Client: The target is immunity protein Imm1 of a predicted polymorphic toxin system, from Micromonospora pisi.

Target sequence: MSYVMTNPNMTDIPLADPEHGLTEFDEHIHLFMPFGGQGQSLWFSPEPGAEPELRVDIDIAADRAALNWLADDTYAVELPPGPPIRVQWATDAPVVDVPGETARVSVDTARRAVRAYLSTGGRPGGLEWVAEEPDVGLD

Starting nanobody sequence: QVQLQESGGGLVEAGGSLRLSCLGSGLISSFEVVGWFRQAPGKEREFVASIYMDDGTTNYADSVKGRFTISRDNAKNTVYLQMSSLKPEDTAVYYCAGFSLRGLPVWGQGTQVTVSS

Backbone model:
Amino acid sequence: MSYVMTNPNMTDIPLADPEHGLTEFDEHIHLFMPFGGQGQSLWFSPEPGAEPELRVDIDIAADRAALNWLADDTYAVELPPGPPIRVQWATDAPVVDVPGETARVSVDTARRAVRAYLSTGGRPGGLEWVAEEPDVGLD
Amino acid sequence: QVQLQESGGGLVEAGGSLRLSCLGSGLISSFEVVGWFRQAPGKEREFVASIYMDDGTTNYADSVKGRFTISRDNAKNTVYLQMSSLKPEDTAVYYCAGFSLRGLPVWGQGTQVTVSS
Repeated sequence: MSYVMTNPNMTDIPLADPEHGLTEFDEHIHLFMPFGGQGQSLWFSPEPGAEPELRVDIDIAADRAALNWLADDTYAVELPPGPPIRVQWATDAPVVDVPGETARVSVDTARRAVRAYLSTGGRPGGLEWVAEEPDVGLD
Repeated sequence: QVQLQESGGGLVEAGGSLRLSCLGSGLISSFEVVGWFRQAPGKEREFVASIYMDDGTTNYADSVKGRFTISRDNAKNTVYLQMSSLKPEDTAVYYCAGFSLRGLPVWGQGTQVTVSS
């Protein structure tokens, strides 16, 4: 059984173990962002073709990420809400804003959470997870 | 989940034109961004053009600016790529893709464009 990291092109990258997974994670957030360290979205699943379990939207310049546990649509919380973070899904494509209300962890915390997921197969422990409340303004 | 289907590809002589269509199985406007990408044999997939479904803002790769136009027709649930002044280096499989803040990106199956000299 082999965990998989999926990128926005829907390329599945098999992960041999948690350390390989962290290496691939680190490379994709730093080197495979053709936009010079801008944000990216990555998905983690328990095997090729399976439903993703963890989504990471990460913006290195902002030192912020949204960690989404997909089974119950909860987000990890470490930091107070801030400005939206920005992600891109392809070279020269426009950025997309991820709400600051969901981007509540540092890059280092996101990395540790990815390691925890790849080690246990469950929602990363040691973090508070909350549901995003709908904006009560005009819908 | 909305699925995407490309059409309009084919064989065309250099200097010619083609219009590609990207039809959604549900509301294509539910995506934040819809884009066109292309992949030539032995190359990585590259960005061509995108349109923000909210306000219609468009973006283009430098290699196609002035020659390609992305547009949408919400009544027909379709995003288009009008390609003009085609060159042999535009030969590729063209994909449309939809991106949102929830779920995985959605990619179509692709349509072949071949530009002959």

Consultant: Every structure and outcome here is a computed prediction, with no experiment to confirm it.

Client: Numbering sequentially along each chain, the first design combines G35T in the binder's CDR1 with S50D in CDR2. G35 has no steady partner, while S50 rests against target P94. What happens?

Consultant: The pair underperforms the start in silico and yields no reliable pose. Either added bulk or a charge beside proline could be responsible. The start remains our reference, the design to beat.

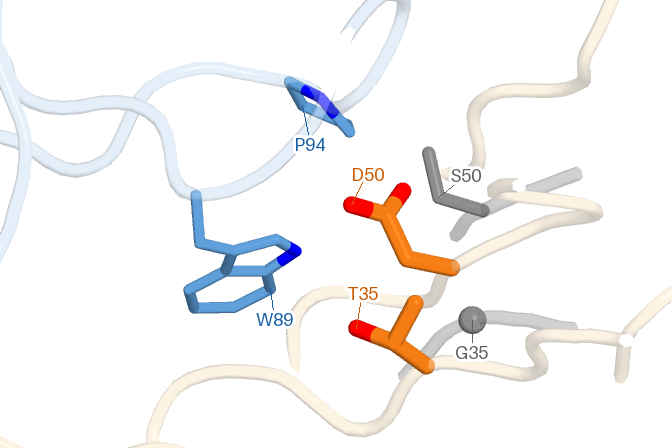
S50D and G35T near target W89 and P94, with old side chains gray, new ones orange and target residues blue. Throughout, dashed lines are the polar contacts of just the one model drawn; a bond that most other predictions lack is treated as absent in the text.

Client: What about G35T alone, at that glycine with no steady contact?

Consultant: It also underperforms in silico. The contacts don't explain this, though a branched side chain might crowd the nanobody's own neighboring residues.

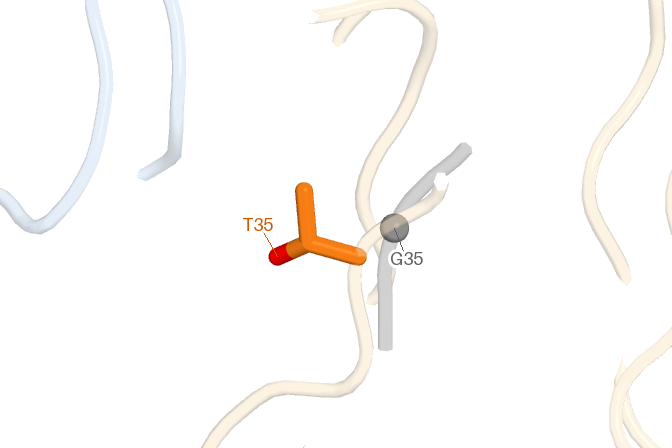
G35T, with no target residue near enough to draw.

Client: Next come N59L in CDR2 and F99L in CDR3. N59 lies against target P94, and F99 against target W89.

Consultant: Together they underperform the reference in silico, leaving the binder's placement uncertain. One removes a polar amide and the other an aromatic ring, and their effects can't be separated.

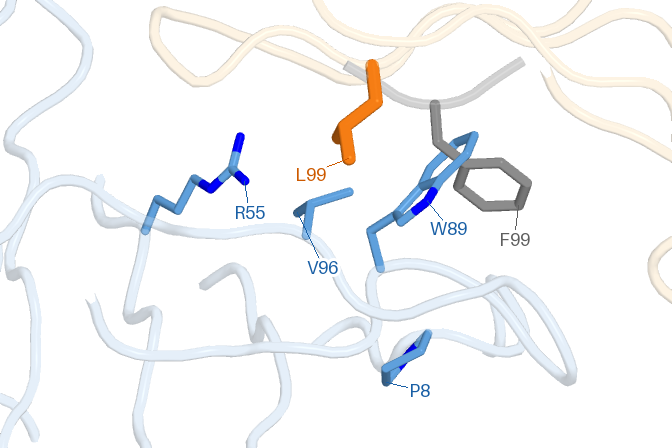
F99L with target P8, R55, W89 and V96.

Client: In CDR3, S100 only grazes target R55. How does S100L fare?

Consultant: In silico, it underperforms. No dependable contacts emerge, but a larger, greasy side chain may be a poor substitute for serine near a charged arginine.

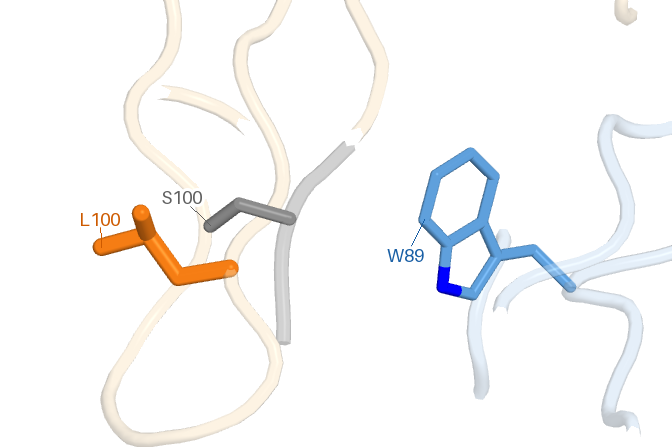
S100L beside target W89.

Client: And S100T with P105Y? The serine brushes target R55, while P105, also in CDR3, nestles against target P8, M10 and W43.

Consultant: That design underperforms in silico, with no settled pose. Losing proline could loosen the loop, or either larger side chain could crowd it.

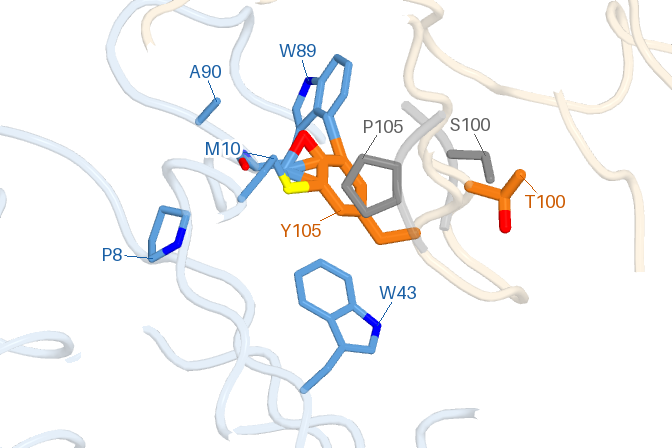
P105Y and S100T with target P8, M10, W43, W89 and A90.

Client: Suppose the only substitution is F99V, replacing the ring that leans on target W89.

Consultant: Valine underperforms phenylalanine in silico. Its placement is unresolved, but a short, branched hydrocarbon may give up contact with the tryptophan and offer nothing in return.

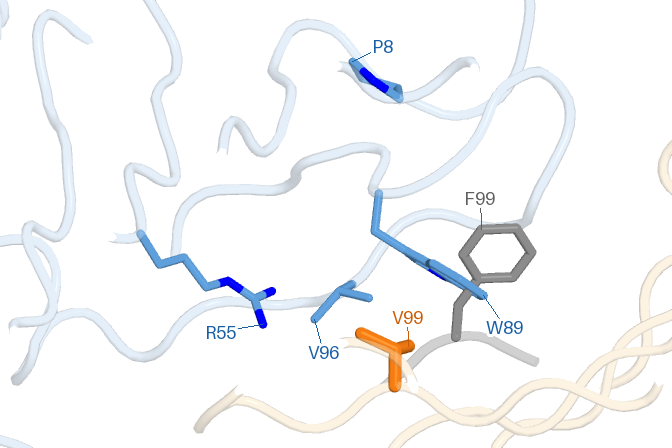
F99V with target P8, R55, W89 and V96.

Client: L104 in CDR3 sits against target M10, W43 and P52. What does L104F do?

Consultant: It roughly matches the reference in silico and isn't kept. This nonpolar patch may tolerate either hydrophobic side chain, though the pose is too uncertain to show how the ring would fit.

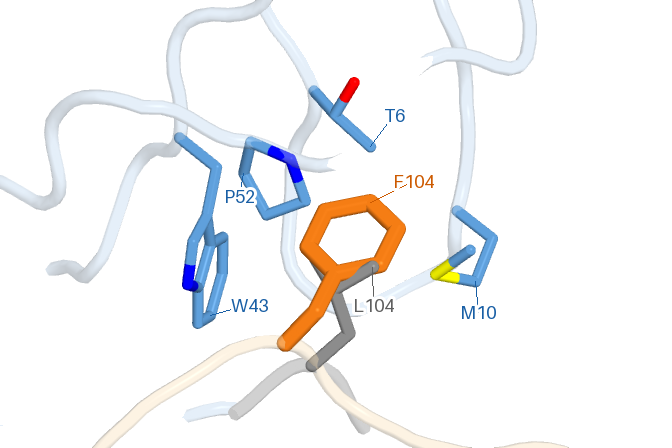
L104F with target T6, M10, W43 and P52.

Client: Back at S100, with its faint touch on target R55, how about S100Y?

Consultant: This one underperforms in silico and has no trustworthy pose. Leucine and tyrosine each cost something alone, and threonine appears in a losing pair, so the loop may prefer a small residue here.

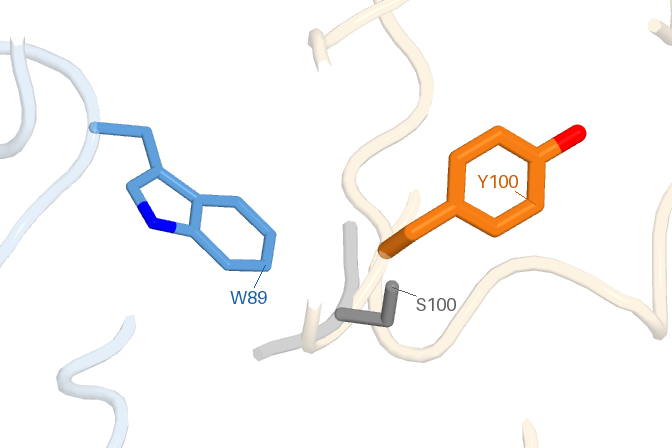
S100Y beside target W89.

Client: Now S50D is paired with F99D, changing residues that meet target P94 and W89, respectively.

Consultant: The combination outperforms the start in silico and becomes the reference. D99 stays against target W89 and forms a salt bridge with target R55, while D50 only skims target P94. Elsewhere, binder F37, Y52 and A97 gain contact with target A93, V96 and W89, respectively, and binder P105 and W107 lose their hold on target P8.

Pairing a carboxylate with the arginine is a plausible reason, but this comparison can't divide the credit between the substitutions.

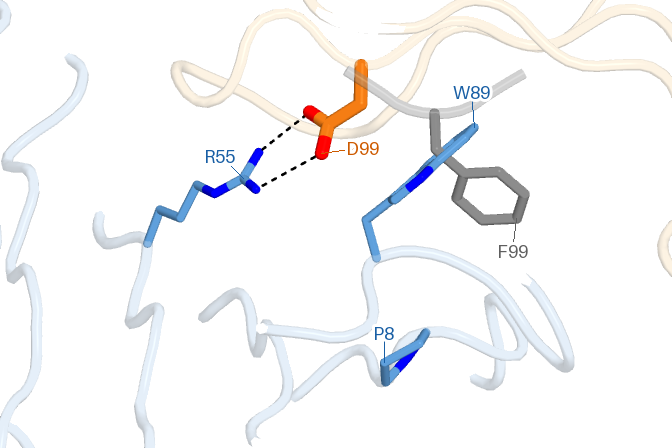
F99D with target P8, R55 and W89.

Client: With both aspartates carried forward, what does D99Q do to the position that pairs with target R55 and touches target W89?

Consultant: It underperforms the new reference in silico by a wide margin, and the pose is no longer dependable. Glutamine can hydrogen-bond, but it is longer and neutral. Since D50 is still present, this suggests that aspartate's charge, short reach or both matter at position 99.

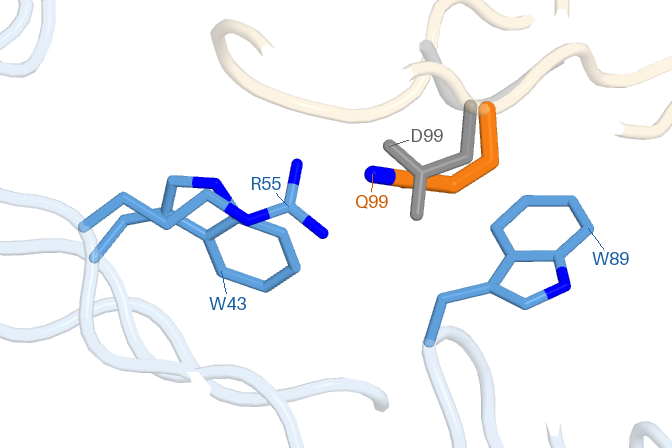
D99Q with target W43, R55 and W89.

Client: Another design combines D99F with L104A. In the reference, D99 engages target R55 and W89, and L104 contacts target T6, M10, W43 and P52.

Consultant: In silico it underperforms heavily, without a clear placement. Restoring phenylalanine removes the charge needed for the salt bridge, and alanine removes most of leucine's nonpolar surface. Either loss, or both, could account for it.

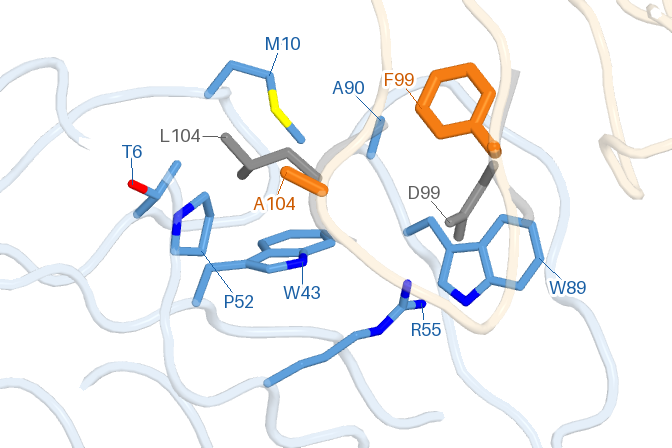
L104A and D99F with target T6, M10, W43, P52, R55, W89 and A90.

Client: What if D99Q comes with L101Y? That changes the partner of target R55 along with a CDR3 leucine lying against target V98.

Consultant: This design falls far short, underperforming in silico with no credible pose. D99Q is very costly by itself, so we learn only that tyrosine doesn't rescue it.

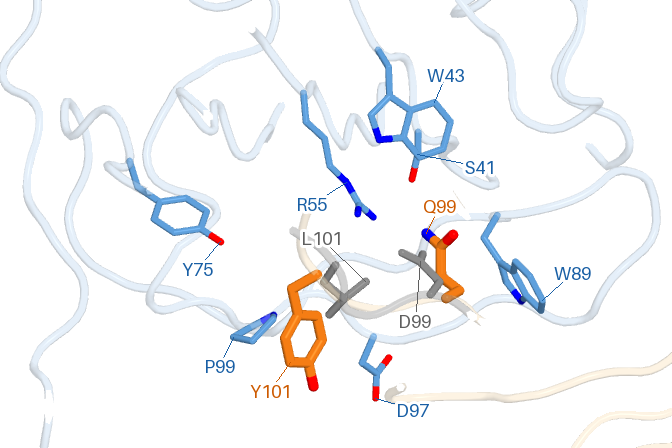
L101Y and D99Q with target S41, W43, R55, Y75, W89, D97 and P99.

Client: The binder's G98, in CDR3, makes only glancing contact with target W89. How does G98D compare?

Consultant: It greatly underperforms in silico. The new contacts can't be assigned, but there may be no room for a side chain, or a second carboxylate beside binder D99 may disturb the loop.

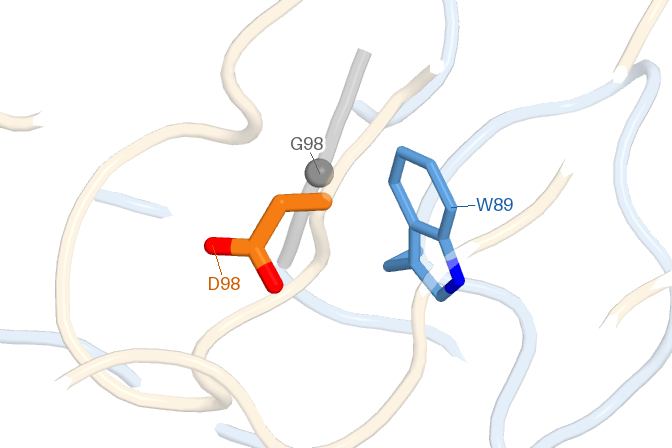
G98D beside target W89.

Client: Then there is R102K in CDR3. The arginine lies against target D73 and forms salt bridges with it and target E132.

Consultant: Lysine outperforms arginine in silico, so R102K joins the reference. K102 keeps those interactions and adds a hydrogen bond to target Y75, plus backbone hydrogen bonds to target W43 and R55. Its slimmer tip may let the loop settle more closely while still complementing the acidic patch.

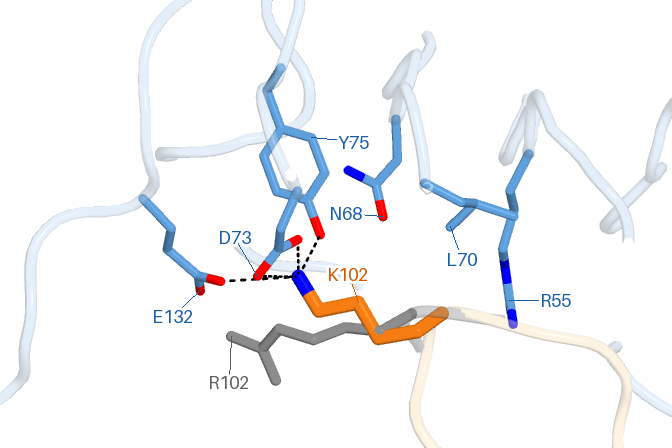
R102K with target R55, N68, L70, D73, Y75 and E132.

Client: On that background, what about E32N in CDR1? The glutamate only just reaches target V96 and D97.

Consultant: The design outperforms the reference in silico and replaces it. N32 touches the same residues just as lightly, and binder Y52 loses its hydrogen bond to the backbone of target V95, so the contacts offer no clear explanation. Removing a negative charge near target D97 may ease repulsion.

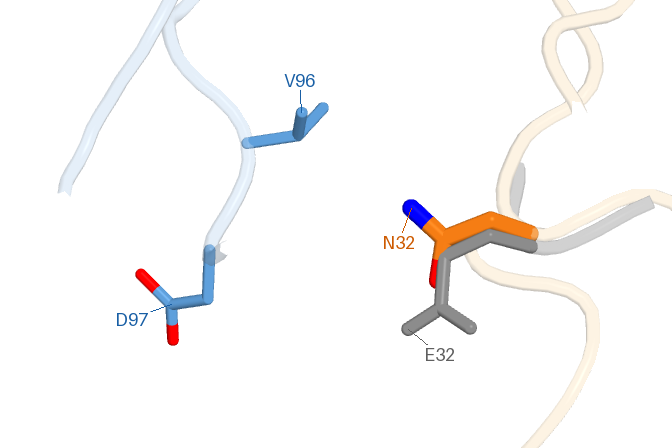
E32N with target V96 and D97.

Client: Which design comes out best overall?

Consultant: The one carrying E32N, S50D, F99D and R102K. It far outperforms the start in silico, although its predicted interface is only moderately certain.

Final sequence: QVQLQESGGGLVEAGGSLRLSCLGSGLISSFNVVGWFRQAPGKEREFVADIYMDDGTTNYADSVKGRFTISRDNAKNTVYLQMSSLKPEDTAVYYCAGDSLKGLPVWGQGTQVTVSS

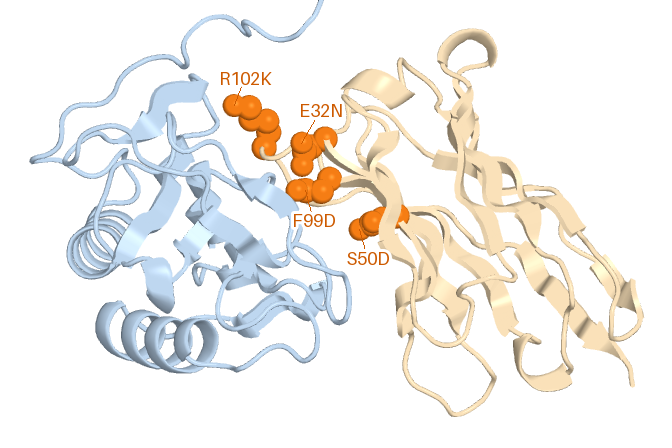
The whole final complex, with the target pale blue, the binder pale orange and side chains that differ from the start as orange spheres.

Client: So what does this target want from a binder?

Consultant: The predictions favor a CDR3 with well-placed charges: aspartate at 99, facing target R55 beside W89, and lysine at 102, reaching target D73, E132 and Y75. Backbone hydrogen bonds from binder K102 and G103 to target W43 and R55 complete that modelled anchor.

Around it, they favor nonpolar and aromatic contact. Binder L104, P105 and W107 cover the patch around target M10 and W43, where phenylalanine at 104 brings no advantage. Binder V33, F37 and A97 meet target W89, while F47, Y52 and N59 follow the target stretch from D92 to D97. Most of these positions are never varied alone, so their roles rest on modelled contacts. Neutral asparagine is preferred to glutamate at 32, and the separate value of D50 is unknown.

The predictions argue against giving up the aspartate at 99, putting another at 98, replacing G35 with threonine, or adding bulk at 100. They favor keeping those glycine and serine positions small and placing charge where the target offers an opposite one.